Nanobody designs against the ApaG protein of Burkholderiales

Target, ApaG: MQSPAFDIHVQTAYLADQSAPEREIFAFSYTITIVNCGDAPAQLIARHWKIEDERGPQDEVRGLGVVGQQPLLRPGERFEYSSGCRLRSDTGSMEGSYRFVTEAGEAFDVPVPRFVMHAAQSGGHRVLH

Starting nanobody, numbered sequentially along the chain: QVQLQESGGGLVQPGGSLRLSCAASGRTFSRYGMGWFRQAPGKGREFVASISASGAMFDYTDSVKGRFTISRDNAKNTMYLQMNNLKPEDTATYYCARSKSRGTNFGPSDYTHWGQGTQVTVSS

Predicted complex (target, then binder):
């Protein structure tokens, strides 16, 4: 009996050159590293994302694979990819899951805990009293 | 039925820029993800970029990351592709497409409606 176990690591970056704060466009990249820490191979089949900003839910998407791939990850193997999003506010979050399938055909979801995206600077002003 | 019309293609020198537009008919534009594909002579359609229904999610093929920017304006029923630092290998017919879902998608089979294409030629 094998127990799939996956570690998910997320790094984000604010993309100032693709943002327009005066038009409420805040672009971010996120880089996700997926590591099979378990005893059995599994193939990433699909992704599910929920995206929120300060005004609440902004989008929810489902799709096959990640960046056009459905990697098979053997024990100890990793897969890293980057993708992007645009929020309506300088702060927001994403959470979701990846659907995997074992070689025996059993499907399971690996959660991606909520991660926060925050622009490097909300504005270049000072508050004076 | 939904119709998609590309515009903005042309001849440009290496290092130049073009902005493609894709105008969509109908009232459902904002409910679906959109994408750009390209096809060079003798090749299949290659994924270039995709954008979710709200515009919140986007993805690019590796060869255009940092050079191309996909965007959409749902009030105008229009999607855009800003192409900077163009290279000869970017020469192709560019197609816009509407996804069957709200999200970003990568394969041609994930798209249900296609434009007629606009030619982009990058040569000295």
């Amino acid at each position: 009996m094998q127990s799939p176990a996956f570690d998910i690591h997320v790094q984000t970056a604010y993309l100032a050159d693709q943002s327009a704060p005066e038009r409420e466009i805040f672009a971010f990249s996120y880089t996700i590293t997926i590591v099979n820490c378990g005893d059995a191979p599994a193939q990433l089949i699909a992704r599910h994302w929920k995206i929120e900003d300060e005004r609440g839910p902004q989008d929810e998407v489902r799709g096959l694979g990640v960046v056009g791939q459905q990697p098979l990850l053997r024990p100890g193997e990793r897969f890293e990819y980057s993708s992007g999003c645009r929020l309506r506010s300088d702060t927001g979050s994403m959470e979701g899951s990846y659907r995997f399938v074992t070689e025996a055909g059993e499907a399971f979801d690996v959660p991606v805990p909520r991660f926060v995206m925050h622009a490097a600077q909300s504005g270049g002003h000072r508050v004076l009293h | 039925q939904v119709q998609l019309q590309e515009s903005g293609g042309g001849l440009v020198q290496p290092g130049g820029s073009l902005r493609l537009s894709c105008a969509a008919s109908g009232r459902t534009f904002s409910r679906y993800g959109m994408g750009w594909f390209r096809q060079a002579p003798g090749k299949g359609r290659e994924f270039v970029a995709s954008i979710s229904a709200s515009g919140a999610m986007f993805d690019y093929t590796d060869s255009v990351k940092g050079r191309f920017t996909i965007s959409r304006d749902n009030a105008k029923n229009t999607m855009y592709l800003q192409m900077n630092n163009l290279k000869p290998e970017d020469t192709a017919t560019y197609y816009c497409a509407r996804s069957k879902s709200r999200g970003t998608n990568f394969g041609p089979s994930d798209y249900t409606h296609w434009g007629q294409g606009t030619q982009v030629t990058v040569s000295s």

All structures and binding outcomes below were predicted by computation, and none was measured in an experiment.

Design 1. G107Q replaced a CDR3 glycine that had no consistent contact with the target. By the model, binding was about as likely as before, so the parent sequence, the best design so far, stayed in place. Gln107 only brushed target Gly68, apparently too lightly to matter.

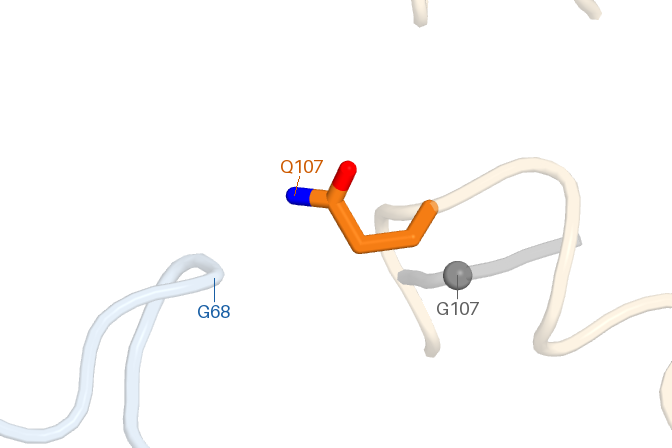
G107Q beside target Gly68, with the old side chain in gray, the new one in orange and target residues in blue. Dashes in these pictures mark polar contacts in a single prediction; only those that persist from model to model count as bonds in the text.

Design 2. F58A/R102T/N105A altered both CDR2 and CDR3. Binder Phe58 had rested against the target strand at Gly84, Cys85 and Arg86, with its backbone hydrogen bonded to Ser83 and Gly84. Binder Arg102 had formed a salt bridge with target Asp59, while Asn105 had no lasting contact. The calculation strongly disfavored this design, and it was dropped. No reliable binding geometry emerged. Losing the aromatic ring, the salt bridge or both could have been responsible.

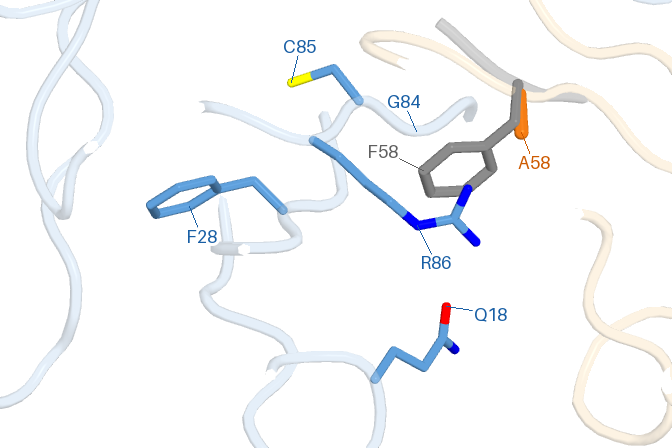
F58A, overlaid on the parent's pose, with target Gln18, Phe28, Gly84, Cys85 and Arg86.

Design 3. T104I/N105G changed neighboring CDR3 residues. Thr104 had hydrogen bonded to target Arg47 through both backbone and side chain, and Asn105 had no regular partner. The result was a predicted loss, and neither replacement was kept. Ile104 retained the backbone bond but had no hydroxyl to offer the arginine, while Gly105 found no partner. Weaker polar contact with Arg47 was a plausible cause, though the glycine may also have loosened the loop.

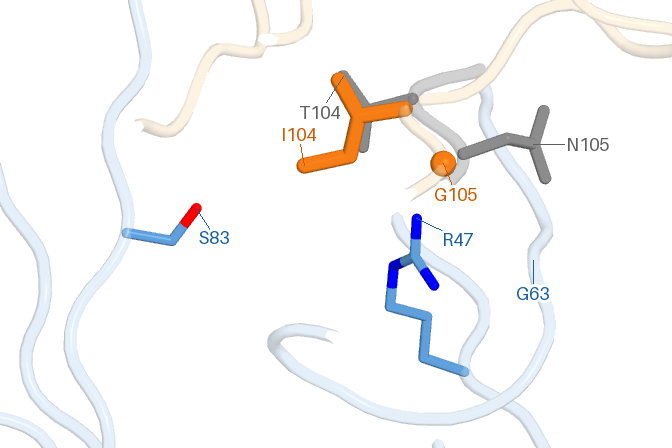
T104I/N105G with target Arg47, Gly63 and Ser83.

Design 4. G55R/F58K/S101K introduced basic side chains. Binder Gly55 had grazed target Arg86, Phe58 had covered the strand from Gly84 to Arg86, and Ser101 had lightly touched target Arg62. This design was far less likely to bind, by the model, and was discarded. It could not be placed on the target with confidence. Repulsion from those arginines and loss of the ring were both possible explanations.

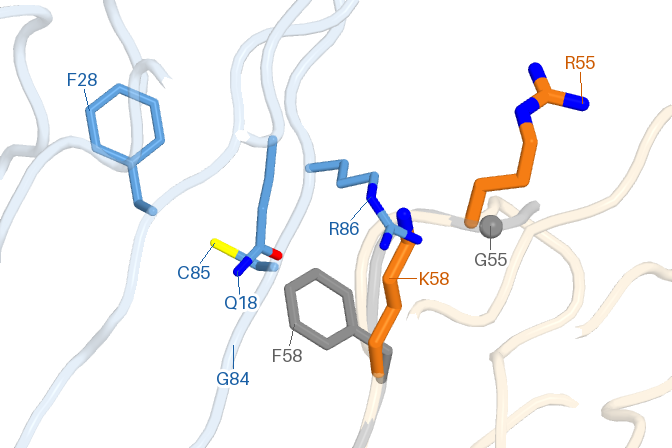
F58K and G55R, overlaid on the parent's pose, with target Gln18, Phe28, Gly84, Cys85 and Arg86.

Design 5. I51E replaced a CDR2 isoleucine that had only skimmed target Arg86. It was predicted to stabilize the complex and became the parent sequence. Glu51 formed a salt bridge with Arg86, the binder's Gly55 backbone gained a hydrogen bond to the same arginine, and Phe58 reached target Ala27. A carboxylate suits a positively charged neighbor better than a hydrocarbon does, and this pairing probably helped seat the loop.

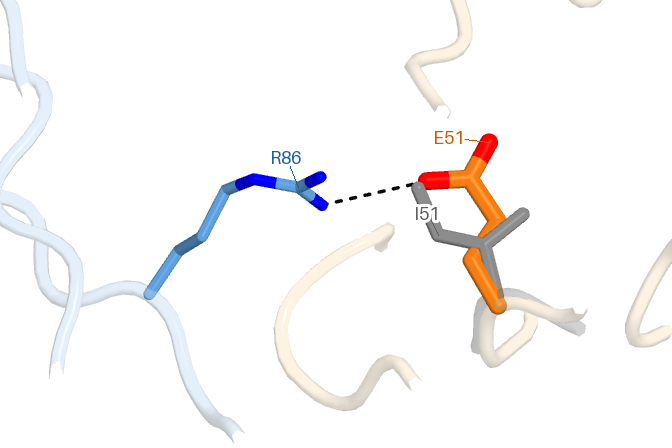
I51E with target Arg86.

Design 6. S54G/T104S shortened side chains in both loops. Binder Ser54 had hydrogen bonded to target Asp59, and Thr104 had held target Arg47 by backbone and side chain. The calculation disfavored the pair, leaving the parent sequence unchanged. Gly54 and Ser104 bonded to those partners through backbone alone, and a new hydrogen bond from binder Arg102 to the target's Glu60 backbone evidently did not compensate. The cost may have come from either lost side-chain contact.

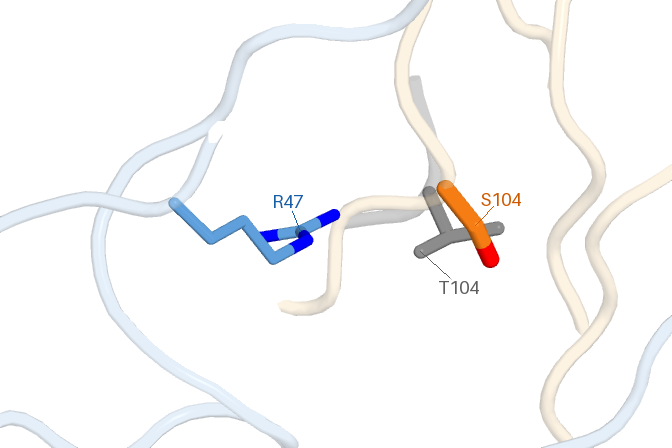
T104S with target Arg47.

Design 7. F58K was tested alone. In the parent sequence, Phe58 lay against target Ala27, Gly84, Cys85 and Arg86 and paired its backbone with that of Gly84. A large predicted loss followed, and the lysine was rejected. The model found no trustworthy pose. This replacement was therefore damaging by itself, probably because a flexible, charged chain could not substitute for a flat, nonpolar ring next to Arg86. It may also have accounted for much of the loss in design 4.

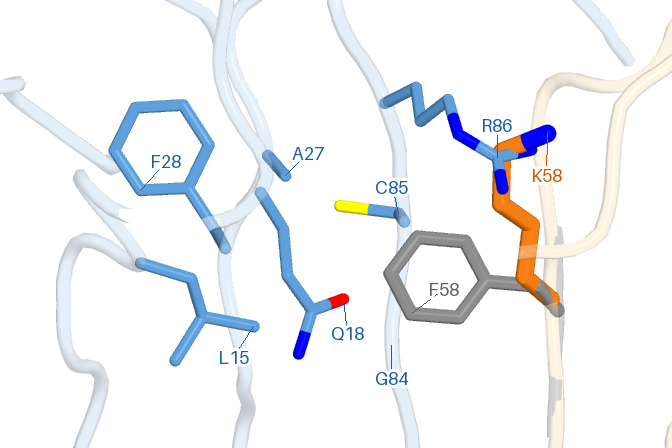
F58K, overlaid on the parent's pose, with target Leu15, Gln18, Ala27, Phe28, Gly84, Cys85 and Arg86.

Design 8. S54V/A56M made CDR2 more hydrophobic. Binder Ser54 had hydrogen bonded to target Asp59, while Ala56 had leaned on that aspartate and paired backbones with target Arg86. The design was more likely to bind, by the model, and both replacements were carried forward. Val54 sat against Asp59, and Met56 reached target Ile51 and Gln58 while keeping the backbone bond. Binder Met57 lost contact with target Trp49 and Val61. Added nonpolar burial may have outweighed the lost contacts, although neither replacement was tested separately.

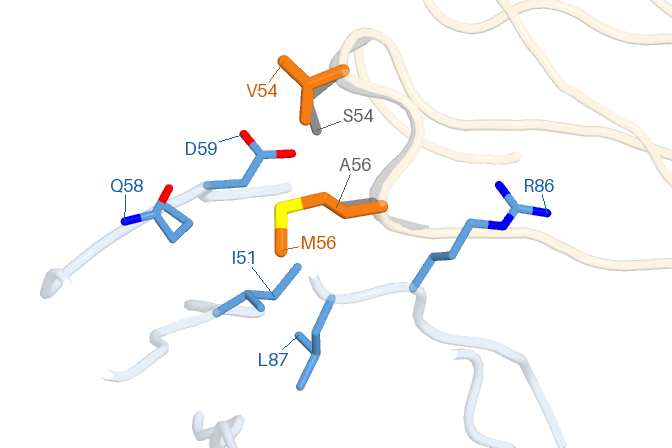
A56M and S54V with target Ile51, Gln58, Asp59, Arg86 and Leu87.

Design 9. G103L/F106V moved bulk within CDR3. Gly103 had lain at the edge of target Arg47, Val61 and Arg62, and Phe106 had covered target Val67 and Gly68. The pair was predicted to destabilize the complex severely and was not retained. Leu103 pressed against Val61, Arg62 and Gly63, while Val106 reached only Val67. Binder Thr104 lost its side-chain bond to Arg47, and Val54 and Met57 lost contact with target Asp59 and Met94, respectively. Bulk at 103 may have shifted the binder, and the smaller residue at 106 could have added to the cost.

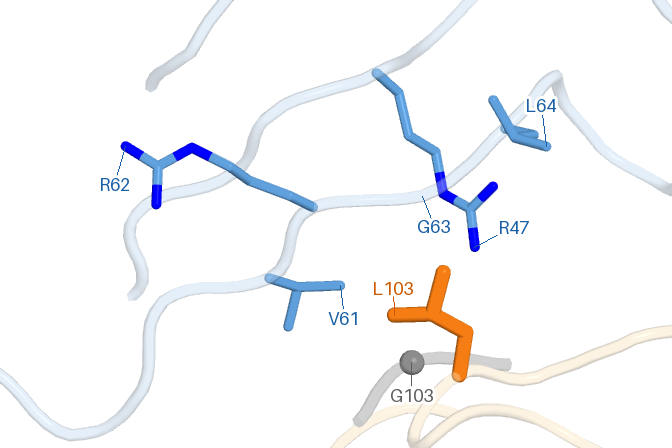
G103L with target Arg47, Val61, Arg62, Gly63 and Leu64.

Design 10. T104S/N105E/G107Q revisited CDR3, where Thr104 had hydrogen bonded to target Arg47 and neither Asn105 nor Gly107 had a stable partner. The calculation favored this combination, making it the new parent sequence. Ser104 kept only the backbone bond, but Glu105 formed a salt bridge with Arg47, and Gln107 hydrogen bonded to the target's Gly68 backbone. Binder Met57 regained target Trp49 and Val61 while losing Met94. The salt bridge was an appealing explanation, since G107Q alone had been neutral and T104S had been part of a predicted loss, but N105E was never isolated.

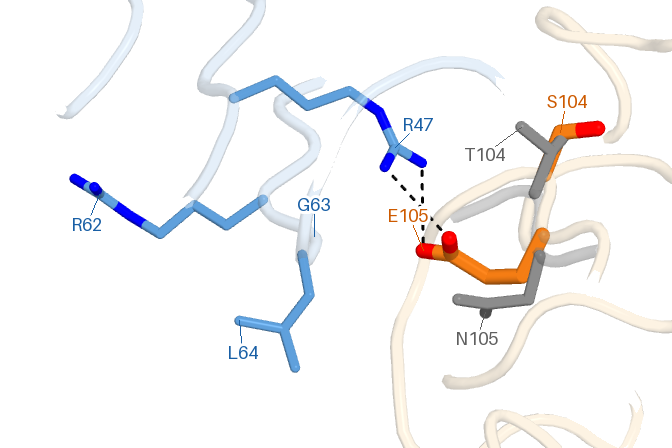
T104S and N105E with target Arg47, Arg62, Gly63 and Leu64.

Design 11. E51Y/M56I/F106H changed binder Glu51, the salt-bridge partner of target Arg86; Met56, which touched target Ile51, Gln58 and Leu87; and Phe106, which covered target Val67 and Gly68. Binding became much less likely, by the model, so the parent sequence stood. Tyr51 made no sustained contact, and the binder's Gly55 also lost its bond to Arg86, although Tyr60 gained one. Ile56 kept only Gln58 and its backbone pairing. His106 preserved the ring contacts and added a hydrogen bond to the Val67 backbone. The missing salt bridge was the leading suspect, given design 5.

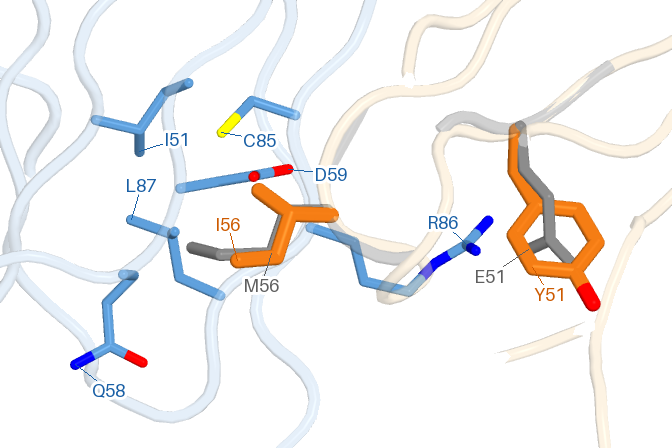
M56I and E51Y with target Ile51, Gln58, Asp59, Cys85, Arg86 and Leu87.

Design 12. E51I/E105D restored the original isoleucine at binder position 51 and shortened the acid at 105. The glutamates had paired with target Arg86 and Arg47, respectively. The predicted loss was large, and both glutamates stayed. Binder Ile51 made only glancing contact with Arg86, and the Gly55 and Phe58 contacts gained in design 5 disappeared. Asp105 merely grazed target Arg47, Gly63 and Leu64. Both salt bridges were gone, which likely explained the drop and suggested that the acid at 105 needed length as well as charge.

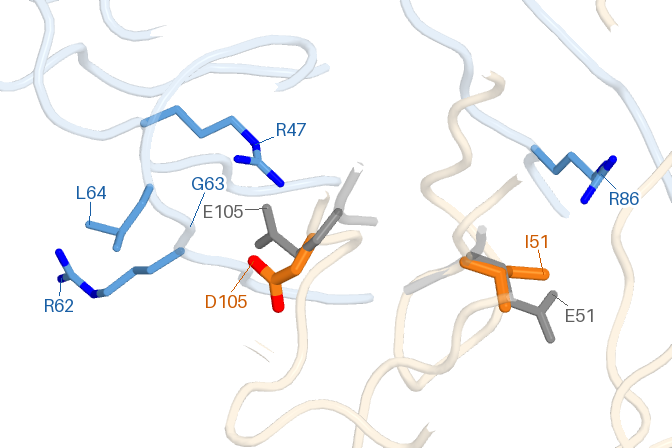
E105D and E51I with target Arg47, Arg62, Gly63, Leu64 and Arg86.

Design 13. G55D/S101W/G103M enlarged small residues. The binder's Gly55 backbone had bonded to target Arg86, Ser101 had brushed target Arg62, and Gly103 had skirted target Arg47 and Val61. Strongly disfavored by the calculation, the design was set aside. Asp55 kept the backbone bond without forming a salt bridge, Trp101 found no steady partner, and Met103 lay against Arg47, Val61 and Arg62. Binder Val54 lost target Asp59, and Met57 lost Trp49 and Val61. As in design 9, filling position 103 coincided with disturbed CDR2 contacts, hinting that there was little room there.

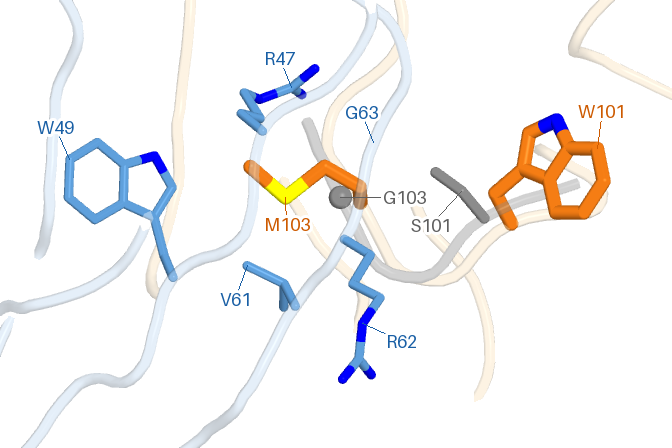
G103M and S101W with target Arg47, Trp49, Val61, Arg62 and Gly63.

Design 14. M56A/F106L trimmed binder Met56, which had contacted target Ile51, Gln58 and Leu87, and Phe106, which had spanned target Val67 and Gly68. Predicted binding was essentially unchanged, and the parent sequence was retained. Ala56 still touched Gln58 and paired backbones with target Arg86, Leu106 touched only Val67, and binder Met57 lost target Val61. The shrinking contacts did not explain the even result. They did suggest that neither large side chain was essential, and that Met56 might not have driven the gain in design 8.

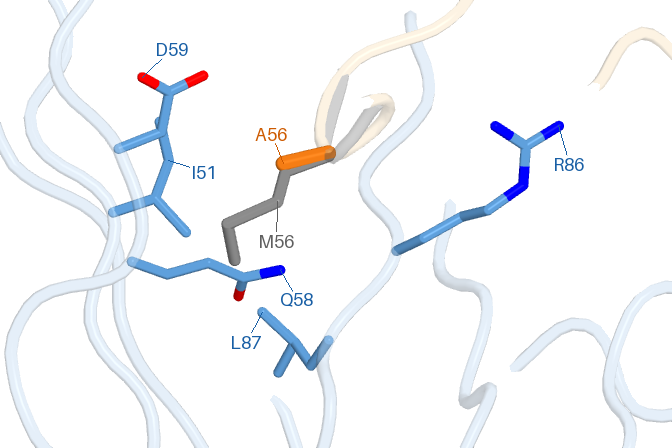
M56A with target Ile51, Gln58, Asp59, Arg86 and Leu87.

Design 15. V54W/M57A/D59N reworked CDR2. Binder Val54 had rested on target Asp59, Met57 had nestled among target Tyr30, Trp49, Ile51 and Val61, and the binder's own Asp59 had hydrogen bonded to target Ser83. The replacements were predicted to destabilize the complex greatly and were not adopted. Trp54 and Asn59 kept the same partners, but Ala57 scarcely reached target Ile51, Val61 and Gly84. Emptying that hydrophobic site was the likeliest cause, although tryptophan's bulk or the lost charge could have contributed.

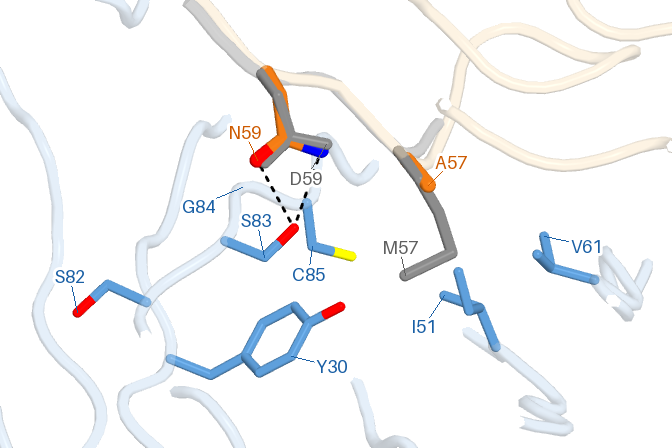
M57A and D59N with target Tyr30, Ile51, Val61, Ser82, Ser83, Gly84 and Cys85.

The best overall was design 10, carrying I51E/S54V/A56M/T104S/N105E/G107Q. It had a confidently modelled interface and was far more likely to bind than the starting nanobody, by the model.

Final sequence: QVQLQESGGGLVQPGGSLRLSCAASGRTFSRYGMGWFRQAPGKGREFVASESAVGMMFDYTDSVKGRFTISRDNAKNTMYLQMNNLKPEDTATYYCARSKSRGSEFQPSDYTHWGQGTQVTVSS

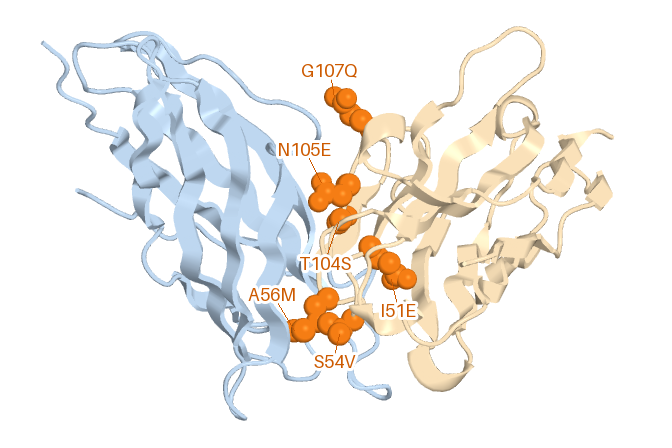
The whole final complex, with the target in pale blue, the binder in pale orange and side chains that differ from the start as orange spheres.

Against ApaG, the predictions favored a CDR2 that paired its backbone at positions 56 and 58 with target Arg86 and Gly84. They favored an aromatic Phe58 over that strand and a long, nonpolar Met57 in the patch formed by target Tyr30, Trp49, Ile51 and Val61. Around this core they favored glutamates at binder positions 51 and 105, facing target Arg86 and Arg47, with binder Arg102 opposite target Asp59. Valine suited position 54, while 56 and 106 tolerated smaller nonpolar side chains.

The clearest things to avoid were lysine at 58 and giving up the acid at 51. Bulk at 103, alanine at 57 and aspartate at 105 also appeared only in strongly disfavored designs, though always alongside other replacements.